# Substitutions in a minibinder against a PBP domain-containing protein

The binder covers a surface of helices and adjoining loops on a PBP domain-containing protein from Betaproteobacteria. This surface mixes hydrophobic side chains with polar ones, including several arginines.

Target sequence: MVAIAHPATSEEAIPRATLRAIFGMLLQKWPNNTAVKVFVLRDDAPEHATFSKSVLQVFPHQLRMAWDRQVFSGQGQYPEQLGSTQEILSRVASTPGAMGYVKASEVNHNVRVLQVR

Starting minibinder, 78 residues: MSVFERIREAFEEVREEAEELAKNPNLHPLARADYAFIAILAEDAIENLGDSPEARENRRRIVNTYRETREEVEELLQ

Predicted starting complex, target first:
Amino acid sequence: MVAIAHPATSEEAIPRATLRAIFGMLLQKWPNNTAVKVFVLRDDAPEHATFSKSVLQVFPHQLRMAWDRQVFSGQGQYPEQLGSTQEILSRVASTPGAMGYVKASEVNHNVRVLQVR
Amino acid sequence: MSVFERIREAFEEVREEAEELAKNPNLHPLARADYAFIAILAEDAIENLGDSPEARENRRRIVNTYRETREEVEELLQ
Repeated sequence: MVAIAHPATSEEAIPRATLRAIFGMLLQKWPNNTAVKVFVLRDDAPEHATFSKSVLQVFPHQLRMAWDRQVFSGQGQYPEQLGSTQEILSRVASTPGAMGYVKASEVNHNVRVLQVR
Repeated sequence: MSVFERIREAFEEVREEAEELAKNPNLHPLARADYAFIAILAEDAIENLGDSPEARENRRRIVNTYRETREEVEELLQ
């Protein structure tokens, strides 16, 4: 599993902790003030669990806790839940400021792969 | 004090420290967001104390995550 971003995104490498904060919906804007948009699968999807554990180093329920806290405090929004990694790939390619994840074998030229440093 | 009470106190300290760092105006907004997530992880550990292999692994992951985040933030400040 790899993190992907819209190709206009200027970051090519990102700290793992910052990537966690983005997928936790705790960061509202990129440094260039573009709004952050995050696409995920449902919590029990195998790809979501693999990405959460191996790339973000958190459990899916810990992401859900972060989302719930932001929404209940009025400080944030839930990420948009999509039905497949193919849908995530298409939506990230067409949405400025967007991030998501796919299998490494699914990457194409319409998205940027983020390196975790 | 019991083992789990000591563990609770340790993670309460992590949560408090991370919450303070998340509100520190001298830190970059990205660093503050990183620490905000660590506070959430520490709260999860406090709410799910136990001696199962899964609970111990979760606590170890949180400690490693906190250490990693502090190292990355220190790099950003250079």

The binder meets the target with its second helix (including positions 30 to 44) and its third (including positions 58 to 72). All structures and effects on binding described here are computed, not measured. Each candidate is built on the current lead, the best design so far.

## Candidate 1: D34E

Binder Asp34 rests against target Ala17 and hydrogen-bonds to target Thr18. Carrying D34E, the binder is predicted to improve on the starting design. Glu34 keeps these contacts and also packs against Thr18, plausibly through its longer reach. D34E is carried forward.

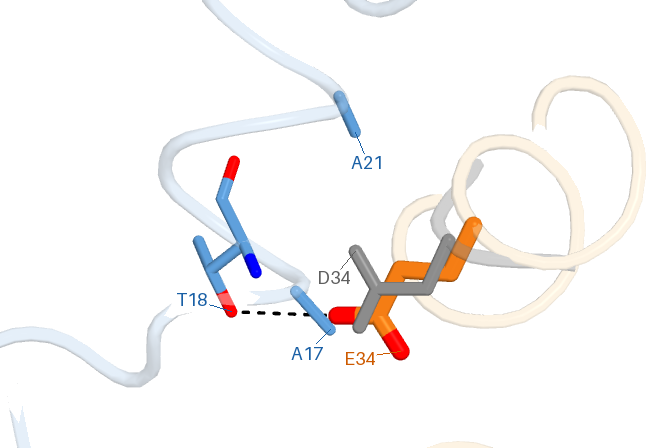
D34E beside target Ala17, Thr18 and Ala21, with the old side chain gray, the new one orange and target residues blue. The close-ups each come from a single predicted structure, whose polar contacts are dashed; the discussion ignores those that don't recur across predictions.

## Candidate 2: T65Y

Binder Thr65 only grazes target Arg20. With T65Y assessed, the binder is predicted to outperform the current lead. Tyr65 lies against Arg20 and hydrogen-bonds to the backbone of target Gln57, apparently spanning a gap that threonine cannot. T65Y is kept.

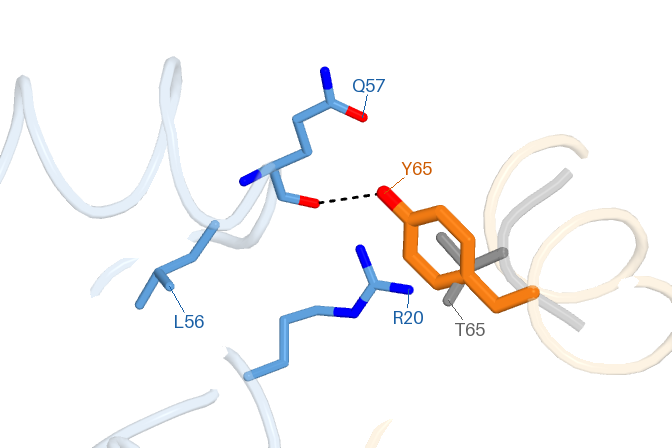
T65Y with target Arg20, Leu56 and Gln57.

## Candidate 3: E72F

Binder Glu72 has no stable target contact in the current lead. The computed call on E72F: far worse. Phe72 finds no partner either, while binder Ala36 leaves target Leu26 and binder Tyr65 loses its hydrogen bond. The local contacts do not explain so large a drop.

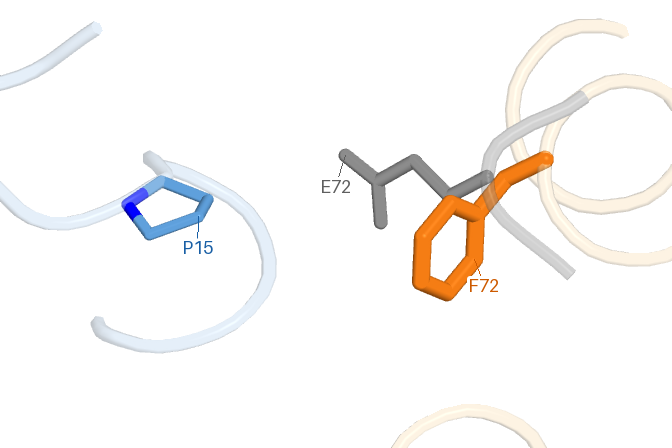
E72F with target Pro15.

## Candidate 4: L41S

Binder Leu41 sits against target Val58 and Gln62. L41S versus the current lead: much weaker predicted binding. Ser41 hardly reaches Gln62 and, despite some gains elsewhere, binder Asn58 loses its hydrogen bond to that residue. A small polar side chain probably leaves this hydrophobic spot underfilled.

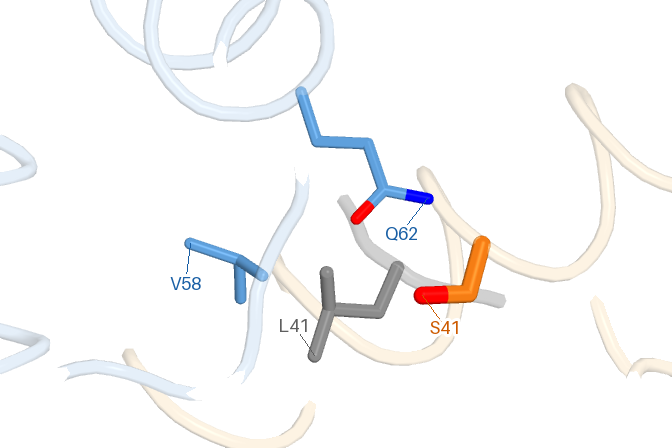
L41S with target Val58 and Gln62.

## Candidate 5: N58V and R61Y

Binder Asn58 touches target Phe59 and hydrogen-bonds to target Gln62, while binder Arg61 leans on target Gln57. Carrying N58V and R61Y, the binder is severely impaired in predicted binding. Val58 retains only the Phe59 contact. Tyr61 hydrogen-bonds to target Arg20 and the Gln57 backbone, while binder Tyr65 loses its bond to that backbone. The lost bonds may matter, but neither substitution is isolated.

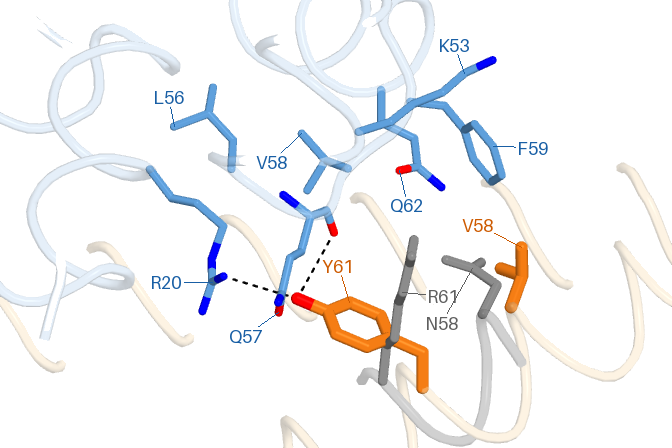
N58V and R61Y with target Arg20, Gln57, Phe59 and Gln62.

## Candidate 6: F37A and E72N

Binder Phe37 nestles among target Arg20, Leu26, Val58, Gln62 and Leu63, whereas binder Glu72 has no consistent partner. With F37A and E72N assessed, the binder is predicted to fall far short of the current lead. It cannot be placed reliably on the target. Losing the ring is the likelier cause, although the pair changes together.

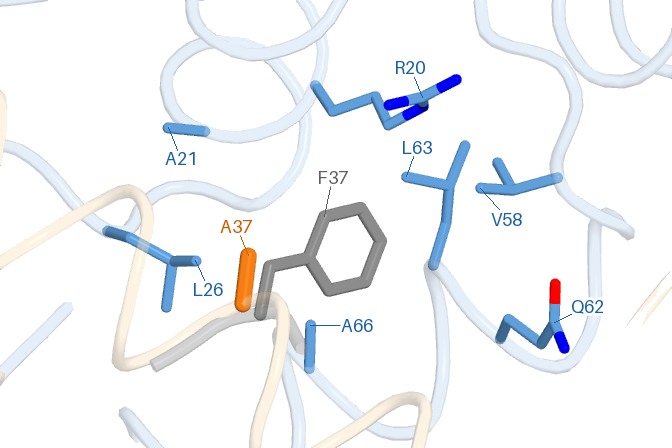
F37A with target Arg20, Leu26, Val58, Gln62 and Leu63.

## Candidate 7: Y65A and E72Y

Binder Tyr65 engages target Arg20 and Gln57, and binder Glu72 remains free. The computed call on Y65A with E72Y: no real difference, so the lead stands. Ala65 makes a backbone hydrogen bond to Arg20, Tyr72 meets target Pro15, and binder Arg61 reaches target Lys53. These gains may offset the loss of Tyr65.

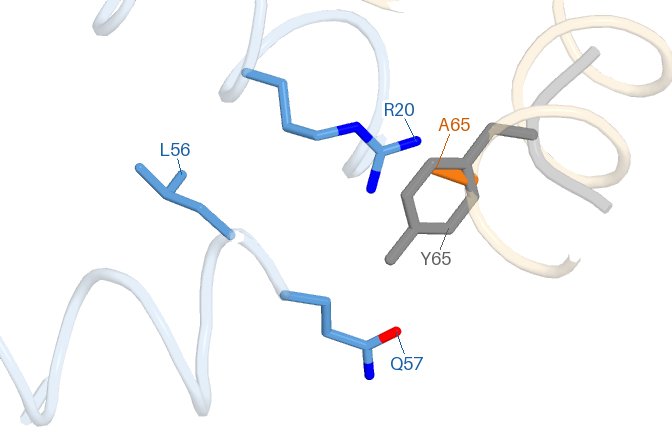
Y65A with target Arg20, Leu56 and Gln57.

## Candidate 8: E43Q and R61Q

Binder Glu43 forms a salt bridge with target Arg69, and binder Arg61 contacts target Gln57. E43Q with R61Q versus the current lead: weaker in prediction. Each glutamine only brushes the former partner. Removing the charge pair is a plausible cost, though shortening residue 61 may contribute.

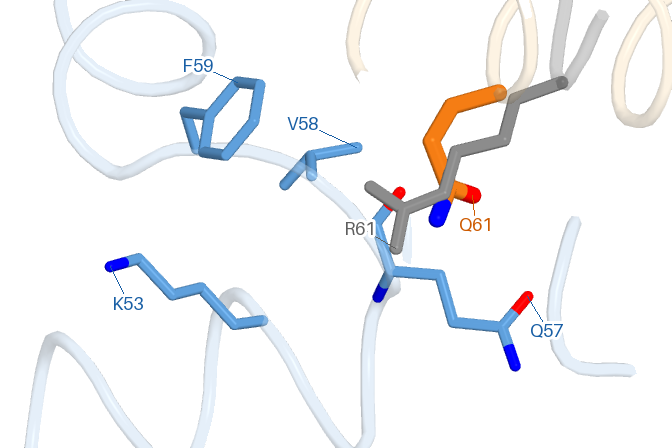
R61Q with target Lys53, Gln57, Val58 and Phe59.

## Candidate 9: F37L

Binder Phe37 spans target Arg20, Leu26, Val58, Gln62 and Leu63. Carrying F37L, the binder is essentially unchanged in predicted binding. Leu37 holds only Arg20 and Leu26, which suggests that a fairly large aliphatic group can suffice here. The lead retains phenylalanine.

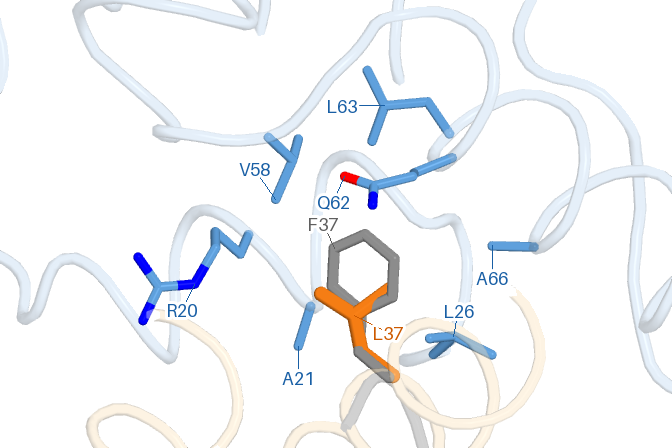
F37L with target Arg20, Leu26, Val58, Gln62 and Leu63.

## Candidate 10: E34D and R61I

Binder Glu34 touches target Ala17 and hydrogen-bonds to target Thr18, while binder Arg61 lies along target Gln57. With E34D and R61I assessed, the binder is predicted to underperform the current lead by a wide margin. Asp34 loses the Thr18 bond, Ile61 scarcely meets Gln57, and binder Tyr65 loses its hydrogen bond. Loosening both helices at once may be responsible.

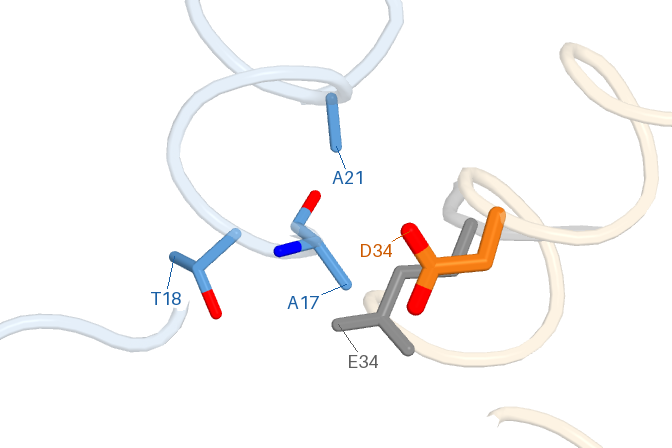
E34D with target Ala17, Thr18 and Ala21.

## Candidate 11: D44E

Binder Asp44 hydrogen-bonds to target His61 and Gln62, fitting closely against both and against target Met65. The computed call on D44E: far worse. Glu44 keeps the hydrogen bonds but packs only against Met65, and binder Phe37 and Ile40 lose hydrophobic contacts. The charge is the same, so the extra length probably disturbs the fit.

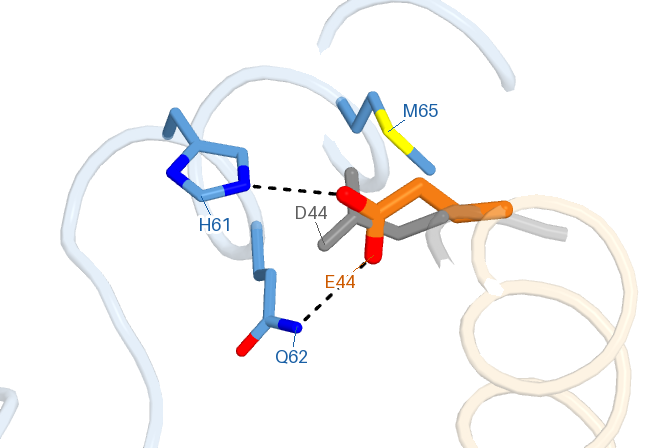
D44E with target His61, Gln62 and Met65.

## Candidate 12: E34D and Y65A

Binder Glu34 contacts target Ala17 and Thr18, and binder Tyr65 contacts target Arg20 and Gln57. E34D with Y65A versus the current lead: about equivalent in prediction, and not adopted. Asp34 keeps only Ala17, and Ala65 skims Arg20. Compensation may come from binder Arg61 bonding to the backbone of target Lys53 and binder Glu68 pairing with target Arg16.

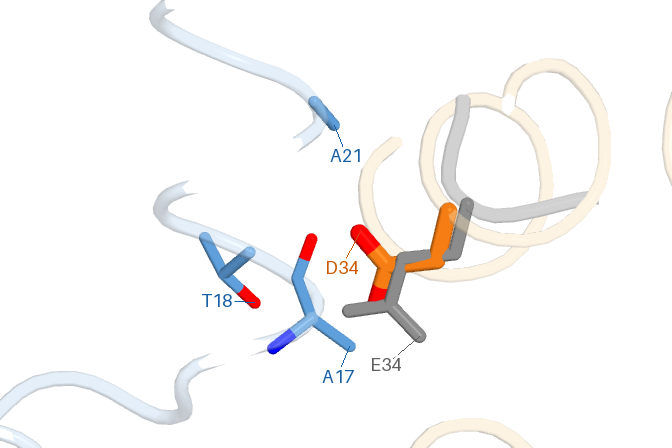
E34D beside target Ala17, Thr18 and Ala21.

## Candidate 13: D44H

Binder Asp44 sits against target His61, Gln62 and Met65. Carrying D44H, the binder is greatly impaired in predicted binding. No trustworthy bound arrangement emerges, so new contacts cannot be read. As with glutamate, a larger side chain may not fit, and histidine also lacks the carboxylate.

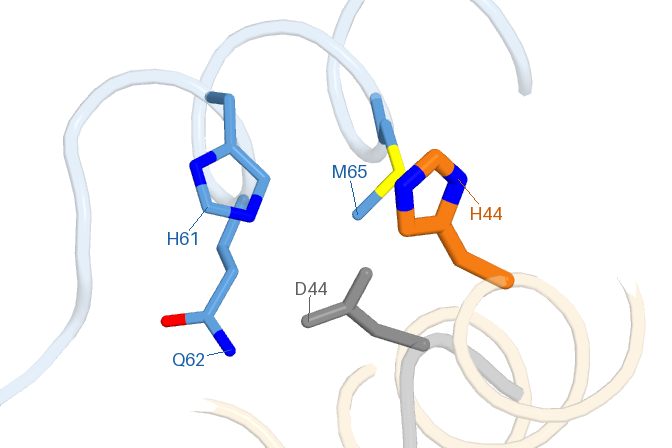
D44H with target His61, Gln62 and Met65.

## Candidate 14: L30I and I62T

Binder Leu30 touches target Leu27, while binder Ile62 makes no lasting target contact. With L30I and I62T assessed, the binder is predicted to outperform the current lead. Ile30 reaches target Thr18 as well as Leu27, Thr62 stays unengaged, and binder Tyr65 gains a hydrogen bond to target Arg20. Isoleucine's branching may fit better, but an indirect effect of Thr62 is possible. Both are carried forward.

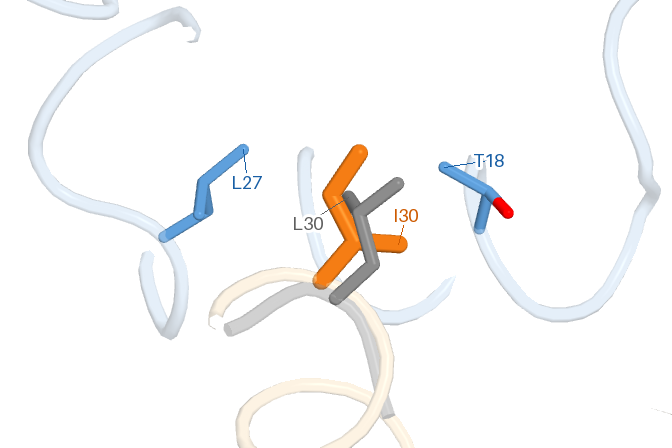
L30I with target Thr18 and Leu27.

## Candidate 15: E72H

Binder Glu72 now lightly brushes target Pro15 and Ala17. The computed call on E72H: no appreciable difference. His72 settles against Pro15, and binder Glu68 forms a salt bridge with target Arg20. These contacts seem to add little here, and the lead stands.

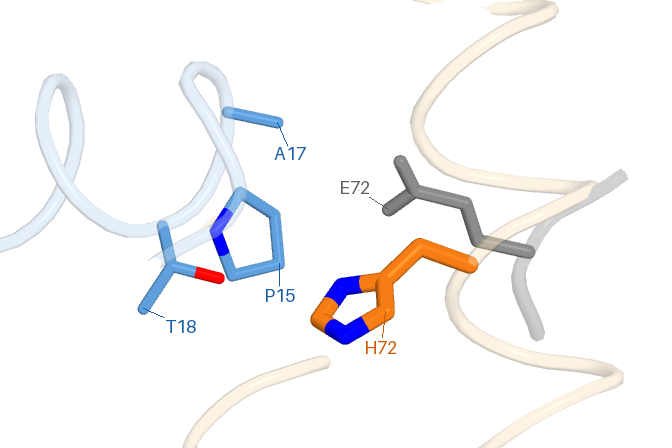
E72H with target Pro15, Ala17 and Thr18.

## Candidate 16: Y65A and E72H

Binder Tyr65 hydrogen-bonds to target Arg20 and the Gln57 backbone, while binder Glu72 grazes target Pro15 and Ala17. Y65A with E72H versus the current lead: stronger predicted binding. Ala65 gives up those bonds, and His72 meets Pro15. Binder Phe37, Leu41 and Asn58 gain packing against target Gln62, Val58 and Phe59, respectively. Since E72H alone is neutral, removing the tyrosine may let the helices seat better in this setting. Both are kept.

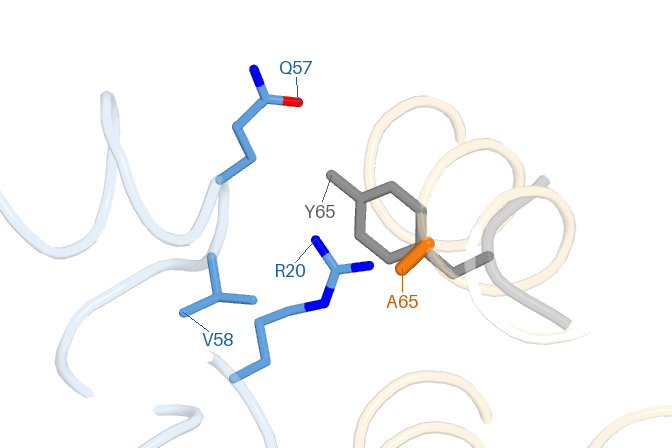
Y65A with target Arg20, Gln57 and Val58.

## Candidate 17: F37L and D44V

Binder Phe37 fills the patch around target Leu26 and Val58, and binder Asp44 hydrogen-bonds to target His61 and Gln62. Carrying F37L and D44V, the binder is heavily impaired in predicted binding. Leu37 touches only target Arg20 and Leu26, and Val44 contacts target Gln62 and Met65 without hydrogen bonds. F37L alone is tolerated in an earlier lead, so the loss of aspartate is the likelier cause.

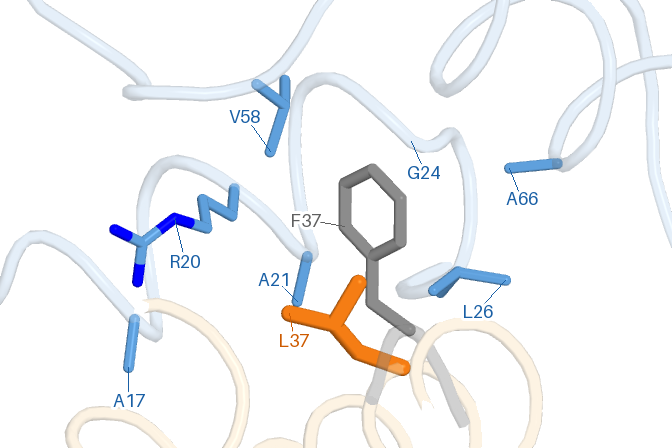
F37L with target Arg20, Leu26 and Val58.

## The resulting design

Candidate 16 is the best overall. It carries L30I, D34E, I62T, Y65A and E72H, has a confidently modelled interface, and is predicted to bind far better than the start.

Final sequence: MSVFERIREAFEEVREEAEELAKNPNLHPIARAEYAFIAILAEDAIENLGDSPEARENRRRTVNAYRETREHVEELLQ

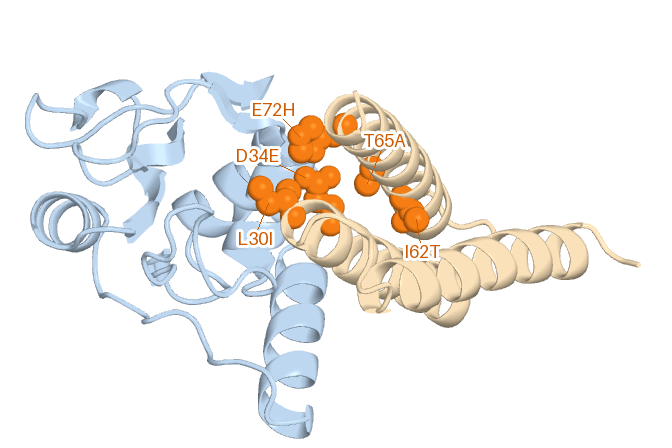
The final complex, with the target pale blue, the binder pale orange and side chains that differ from the start as orange spheres.

## What this target wants from a binder

On the binder's second helix, the predictions favor sizeable hydrophobic side chains over target Leu26 and Val58: phenylalanine or leucine at 37, and leucine at 41. They favor aspartate at 44, facing target His61 and Gln62, and every candidate that replaces it fares far worse. Glutamate is preferred at 34 for reaching target Thr18, although aspartate is tolerated alongside Y65A.

Paired substitutions give less direct support to binder Ile30 with Thr62, to Glu43 opposite target Arg69, and to binder Asn58 and Arg61 near target Phe59. Binder positions 65 and 72 depend on context: tyrosine beats threonine at 65, yet alanine does better still in the later design with His72.

The predictions argue against shrinking binder residues 37 or 41 to very small side chains, placing phenylalanine at 72, and lengthening residue 44 or removing its carboxylate.